The starting design was an 83-residue minibinder with four helices, and it had no settled position on its target, a bifunctional aldehyde dehydrogenase/enoyl-CoA hydratase from Alphaproteobacteria. Every structure and binding outcome here came from computation, with nothing measured in the lab.

The target sequence, possibly one domain of the enzyme: MKDVLRTTGFYFDEVEIGARFETRSRTVTEADLVGFCNLMWMTESLFTDTEHARDGAAAHGRVVPGVMVYAMAEGLLTHTMEGTGLAFLHADFSVKGPTFVGDTIHVEVEIIEARLTSRPGRGLVRSRNRVLKADGSECIVYEPLRMLRQLNATQ

The starting binder: MSDSELQELAIELIKLLASPGFDADNPKDMDKFEDILDKIEEHGDEGTAEAMANAAQNIAANSSDSKLRQMAFIFAILFLERR

Structure prediction before any mutation:
Amino acid sequence: MKDVLRTTGFYFDEVEIGARFETRSRTVTEADLVGFCNLMWMTESLFTDTEHARDGAAAHGRVVPGVMVYAMAEGLLTHTMEGTGLAFLHADFSVKGPTFVGDTIHVEVEIIEARLTSRPGRGLVRSRNRVLKADGSECIVYEPLRMLRQLNATQ
Amino acid sequence: MSDSELQELAIELIKLLASPGFDADNPKDMDKFEDILDKIEEHGDEGTAEAMANAAQNIAANSSDSKLRQMAFIFAILFLERR
């Protein structure tokens, strides 16, 4: 019993600039869209009417709100911060293209900044997160700044 | 500290992050942020997610500042999802 399998996310000590990883994939379902839009009161026809976009450039299907794609991306990443994520400080995100019900998405992450603060036991990590469809096209791109615990700050 | 005091700290944290001039690269801004975070962490994890969600809902219901409401809305989603 020397080794205990850890179920926490990444500590700051485990993160290096230039490191890359990706999440598993998940398909956006109609139930996801309906639930999110009902919960958030986002009930305009763009999200609720399968015929709304028939005459538009996008032609087919209900588009998923950009903020919903962001929330789902964070859900795909939640395990990377379990027990080690202390704070979410900043992110803007850029919508790169529409996401529709039926799209399968995952997140590719590159660490682009990692630095200590003046206080012990924590560090700041910025990553470039690309939320991608199965064909490699981008849904959103964002660069979240997060605070992570250090594993060995007091040792 | 009481649940009310924890909620007030959570409101203060969200307002700081949403302020137009907040810059994580500015040491003075980070000192303010980390002061609040240190107080919240003295409580431990119990009730913190609920306090952040309640703070976000309070801001969403009571603020006329659209950016602050959007930040509060995003925080509410993120904390509800992690529960």

Each step made one or more replacements in the incumbent, the best binder so far, and they were carried forward only if the variant was predicted to bind better.

Step 1 made M71Q, and our model estimated that it left binding about the same. A methionine in the binder's fourth helix gave way to a polar side chain of similar length. Neither version could be placed reliably on the target, so there were no contacts to compare, and the starting design stayed.

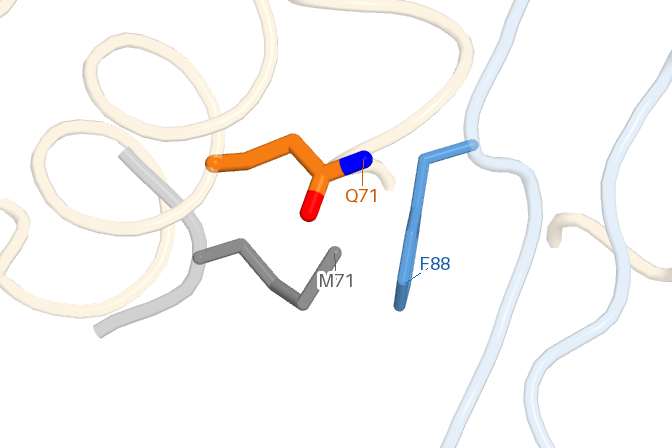
Binder replacement M71Q near target F88, with the old side chain in gray, the new one in orange and the target in blue. In every panel, a dashed line is a polar contact in that particular model; the text counts only contacts that most of the models share.

In step 2's M30L variant, the binder's predicted hold on the target was essentially unchanged. Leucine kept this second-helix position hydrophobic while trading flexibility for a branched shape. The binder's placement remained uncertain, and the replacement was dropped.

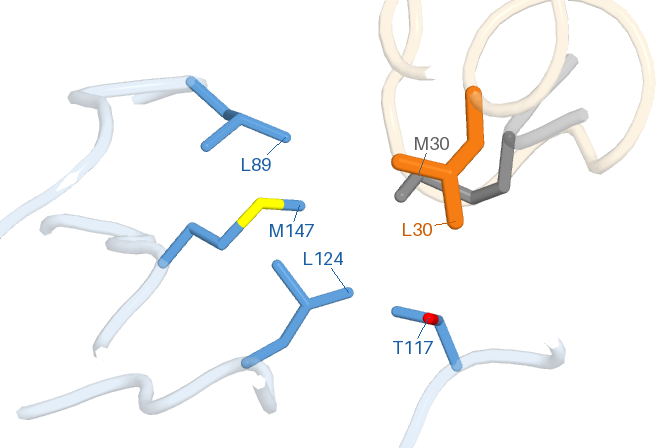
M30L beside target L89, T117, L124 and M147.

Where L37V was made, in step 3, predicted affinity was roughly preserved. The smaller valine, also in the second helix, formed no consistent contact with the target, and the starting design remained the incumbent.

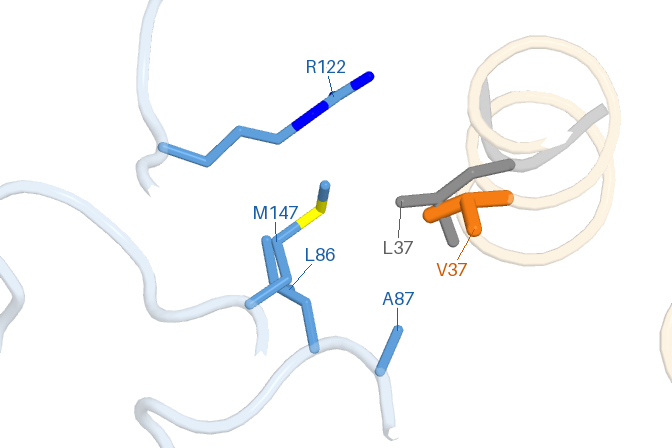
L37V with target L86, A87, R122 and M147.

Step 4 combined D25I+E34L+L78M, and our model estimated that the set diminished binding. It made two acidic binder positions hydrophobic, one in a loop and one in the second helix, and put methionine in the fourth helix. With neither design docked reliably, contacts could not explain the decline. None of the three was kept.

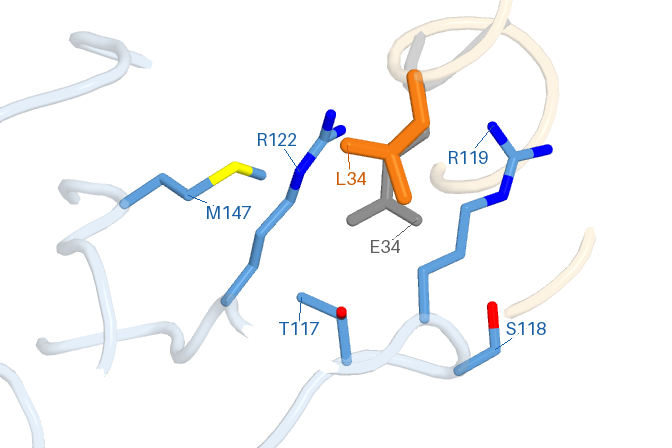
E34L with target T117, S118, R119, R122 and M147.

In the L78F variant of step 5, the modelled hold was about the same. An aromatic ring in place of leucine on the fourth helix still left the binder without a definite seat, so the leucine stayed.

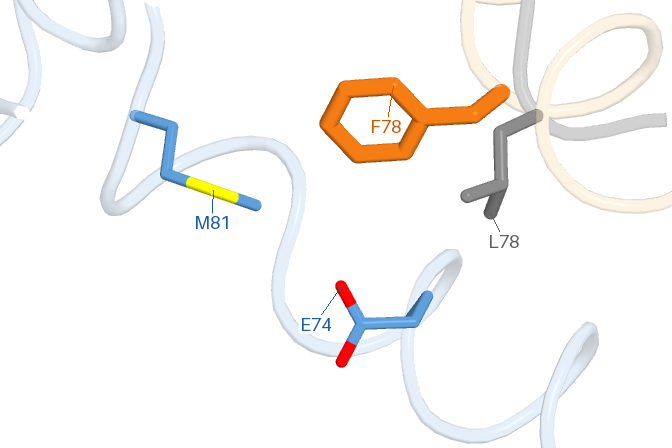
L78F near target E74 and M81.

Where L37F+S66V+Q70V was made, in step 6, predicted affinity climbed, and the binder took up a well-defined position. Its F37, in the second helix, lay against target R122. In the fourth helix, V66 met target M42, while V70 nestled against target F36, M40 and V67. Offering two valines in place of polar residues plausibly suited this hydrophobic patch, although no single replacement could be credited. All three entered the new incumbent.

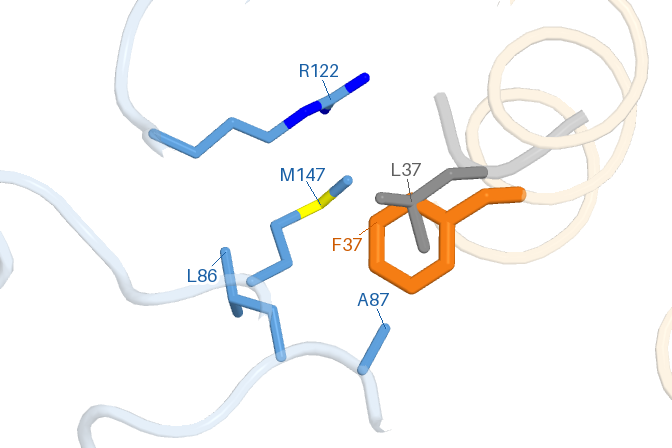
L37F with target L86, A87, R122 and M147.

Step 7 made V66I, which our model estimated did little to binding. Isoleucine rested against target M42 just as valine had. Its extra carbon apparently found nothing more to hold, and the binder kept V66.

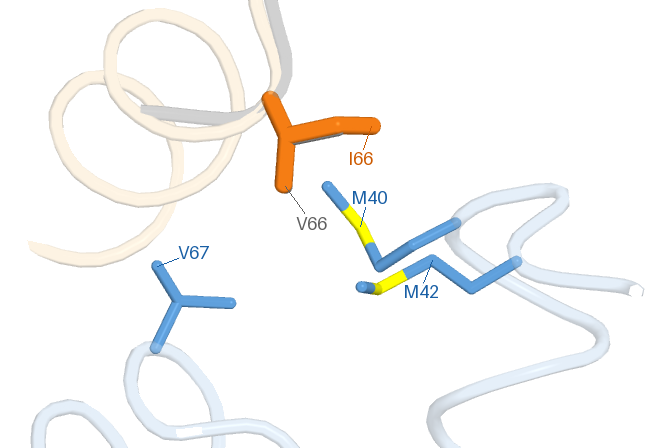
V66I beside target M40, M42 and V67.

In step 8's D38Q+R69M+E81H variant, the predicted hold was weaker, and the docking became uncertain again. In the incumbent, binder D38 formed salt bridges with target R119 and R122. Binder R69 hydrogen-bonded to the backbone of target M40 and leaned on M40 and W41, while binder E81 sat near the like charge of target E82. Losing the first two side chains may have outweighed any relief at the third, but their effects could not be separated. The set was discarded.

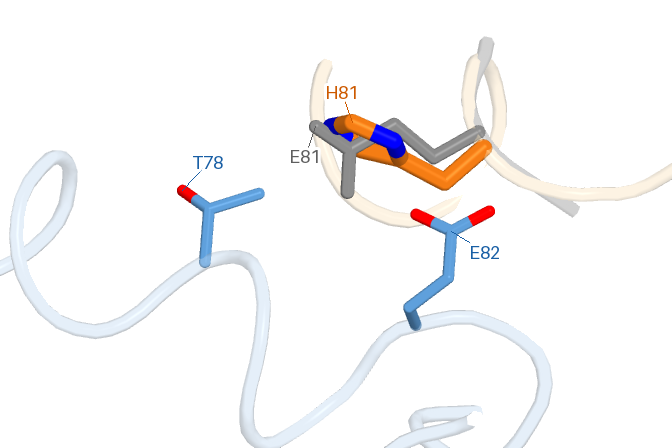
E81H near target T78 and E82.

Where D31F+D38Y+R69L was made, in step 9, computed affinity was more or less preserved. Binder D31 lost its salt bridge to target R119, and the phenylalanine found no regular partner. Y38 lay against target R119 without the aspartate's salt bridges, and L69 kept only packing against target M40. Elsewhere, binder E41 and D45 gained salt bridges to target R122 and R149 respectively, while binder A24, M30 and F33 lost contacts. Gains and losses seemed to cancel, and the incumbent stood.

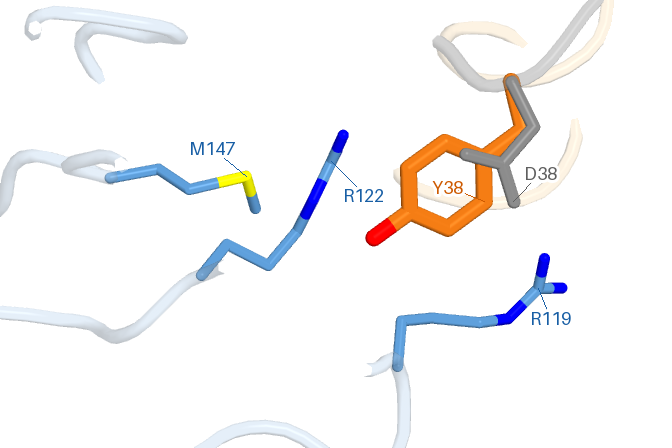
D38Y with target R119, R122 and M147.

Step 10 paired M71Q+E81Q, and our model estimated that they boosted binding. Binder Q81 hydrogen-bonded to target E82 and the backbone of target T78, where the glutamate had faced a like charge. Binder position 71 only shifted from grazing target H90 to grazing F88 and L89, and binder A24 lost a backbone hydrogen bond to target R115. Relief of repulsion was the likelier explanation, though M71Q had been tried alone only before the binder had a clear seat. Both were carried forward.

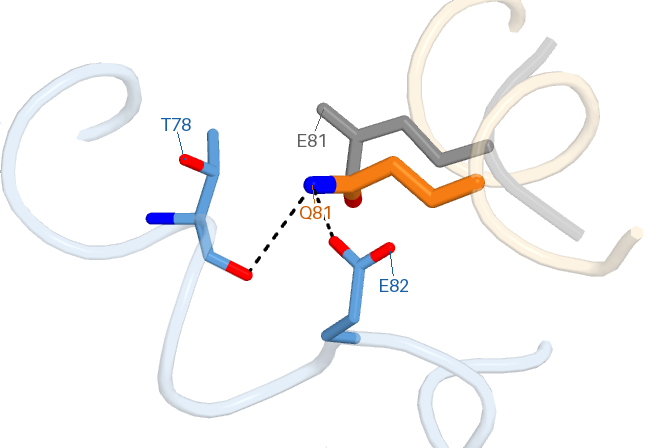
E81Q near target T78 and E82.

In the I59V variant of step 11, the expected hold was practically unchanged. Neither side chain at this third-helix position consistently reached the target. Binder F73 lost its contact with target M40 at no evident cost, and the incumbent was retained.

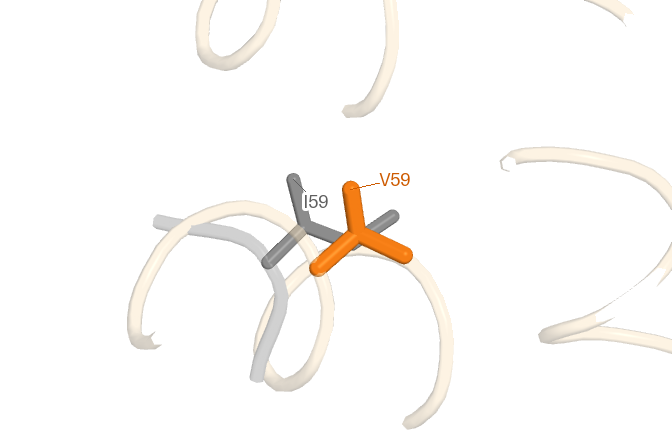
I59V, with no target residue close enough to be drawn.

Where E34R+V66T+F79R was made, in step 12, predicted affinity fell sharply, and the binder could no longer be placed with confidence. Its E34 had hydrogen-bonded to target T117 and formed a salt bridge with target R122, so arginine there probably faced repulsion. Threonine brought a hydroxyl to where binder V66 had sat among the target's hydrophobic F36, M40, M42 and V67. Binder F79 had only brushed target L86. Any of the three could have contributed, and all were dropped.

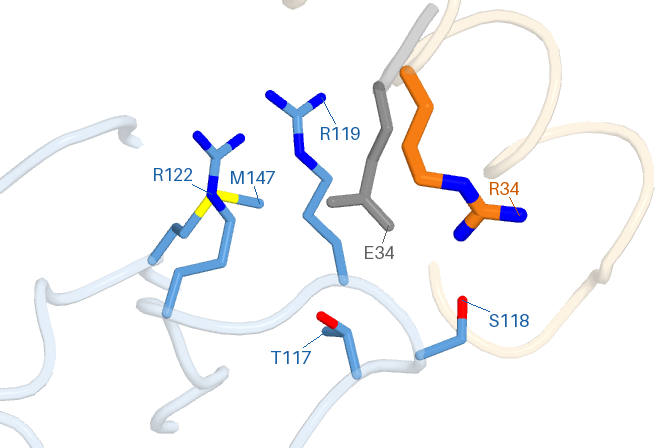
E34R with target T117, S118, R119, R122 and M147.

Step 13 combined E34I+F75T+R82Q, which our model estimated diminished binding, again leaving the placement uncertain. Isoleucine could not supply the polar bonds of binder E34, and threonine offered less hydrophobic surface than F75 had laid against target A87 and F88. Binder R82 had rested on target L86, close to the like charge of target R149. Any benefit from neutralizing it was apparently outweighed, and the incumbent stayed.

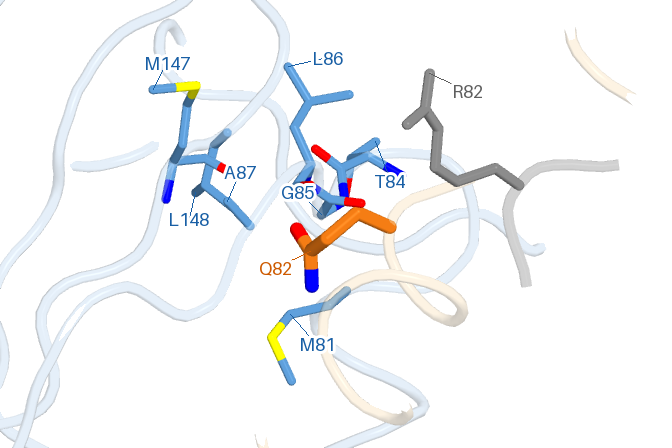
R82Q, with the variant laid onto the earlier design's pose, near target M81, G85, L86, A87 and M147.

In step 14's F75M variant, the predicted hold was far stronger. Methionine, in the fourth helix, touched the same target residues as phenylalanine, A87 and F88. Elsewhere, binder F22 gained contact with target L89 and binder S64 with target W41, while binder R69 lost its hydrogen bond to the backbone of target M40. A flexible chain may have let the surfaces settle together better than a rigid ring did, though the contacts alone did not account for so large a gain. This variant became the incumbent.

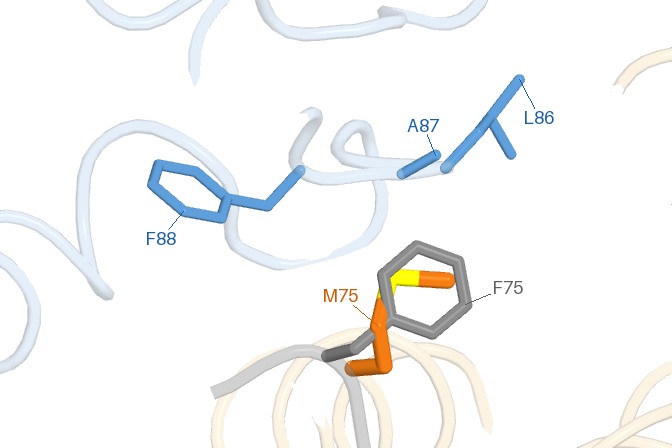
F75M beside target L86, A87 and F88.

Where D31Q+F33Y was made, in step 15, modelled affinity dropped steeply. In the second helix, position 31 only skimmed target R119 before and after. Binder F33 had lain against target A87 and M147, whereas tyrosine met A87 and L89. Binder F22 lost its contact with target L89, and binder K67 its salt bridge to target D92. The added hydroxyl may have fitted poorly on this hydrophobic surface, but neither replacement was tested alone. Both were rejected.

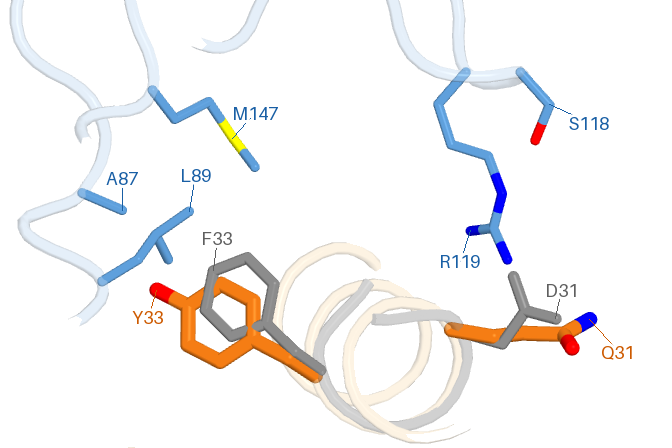
D31Q+F33Y with target A87, L89, S118, R119 and M147.

Step 16 made L78R, and our model estimated that it greatly diminished binding. The binder's leucine had fitted among target M81, G85, A87 and F88. Arginine kept M81 and F88 and gained a salt bridge and a backbone hydrogen bond with target E74, but it also approached the positive charge of target R146. The new bonds probably could not repay that repulsion and the lost packing. The incumbent kept L78.

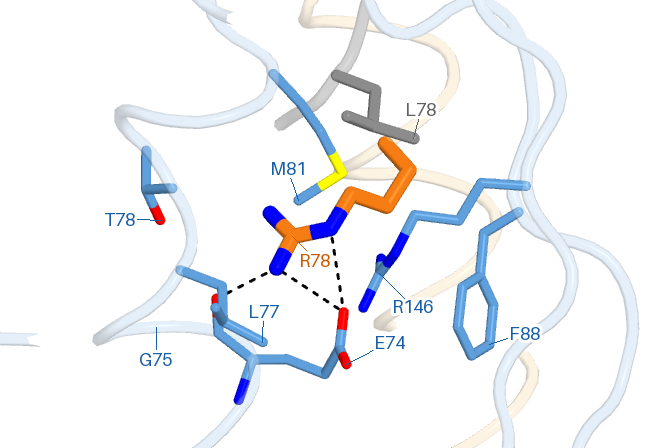
L78R with target E74, T78, M81, F88 and R146.

In the R69K variant of step 17, the predicted hold was stronger. Lysine did what arginine had done from the fourth helix, hydrogen-bonding to the backbone of target L39 and lying against target M40. Meanwhile, target L89 exchanged binder F22 for binder F33 as a partner. These small shifts did not clearly explain the improvement, but K69 was carried forward.

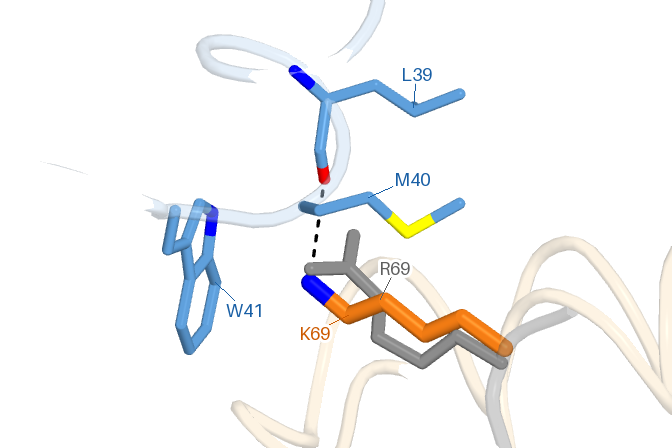
R69K beside target L39, M40 and W41.

Where L78R was made on this new incumbent, in step 18, computed affinity fell a long way. Arginine again bonded to target E74 and came near target R146, and of the leucine's packing partners it retained only M81. The repeat strengthened the inference that this site preferred a hydrophobic side chain even with a salt bridge on offer. Leucine stayed.

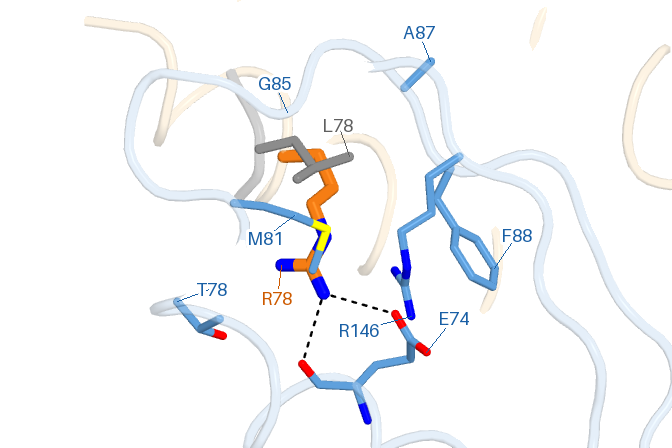
L78R with target E74, M81, G85, A87, F88 and R146.

Step 19 made S63T, which our model estimated diminished binding. The serine, in the loop before the fourth helix, had lightly touched target W41, while threonine made no lasting contact. Binder S64 also lost target W41, and binder K69 and F73 lost their contacts with target L39, although binder K67 gained one with target H90. The branched side chain may have nudged the loop and adjoining helix out of place. It was not kept.

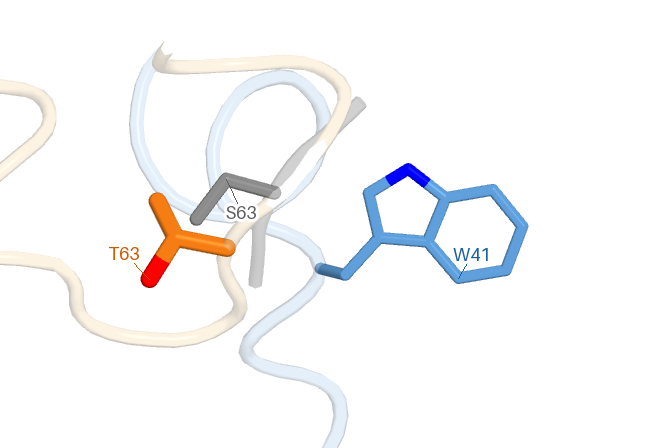
S63T near target W41.

The best design was therefore the one from step 17, carrying L37F+S66V+R69K+Q70V+M71Q+F75M+E81Q. It was predicted to bind far better than the start, with a confidently modelled interface.

Its sequence: MSDSELQELAIELIKLLASPGFDADNPKDMDKFEDIFDKIEEHGDEGTAEAMANAAQNIAANSSDVKLKVQAFIMAILFLQRR

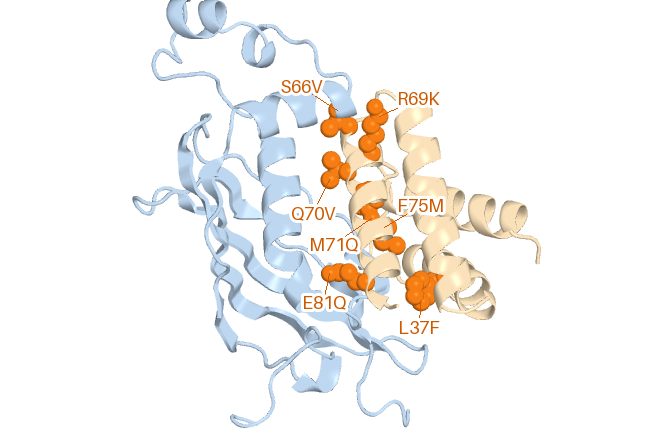
The whole final complex, with the target in pale blue, the binder in pale orange and the side chains that differ from the start as orange spheres.

Against this target, the predictions favored a hydrophobic face along the binder's fourth helix. Binder V66, V70 and F73 covered the patch around target F36, L39, M40, M42 and V67, while binder I74, M75 and L78 gathered around target F88. Valine was enough at binder position 66, and methionine did far better than phenylalanine at 75. Polar residues flanked this face: lysine was preferred to arginine at 69, reaching the backbone of target L39, and a neutral glutamine at 81 appeared to suit the neighborhood of target E82.

On the second helix, the favored design set hydrophobic M30, F33 and F37 against a target surface including L86, A87, L89, L124 and M147. Its acidic D31, E34, D35 and D38 paired with the target's R119 and R122, although D31 and D38 could be replaced without clear cost in one variant that formed other salt bridges.

The predictions argued most clearly against arginine at binder position 78, and also against threonine at 63. With less certainty, because these replacements came in groups, they discouraged giving up the acid at 34 or bringing hydroxyl groups into the hydrophobic contacts at 33, 66 and 75.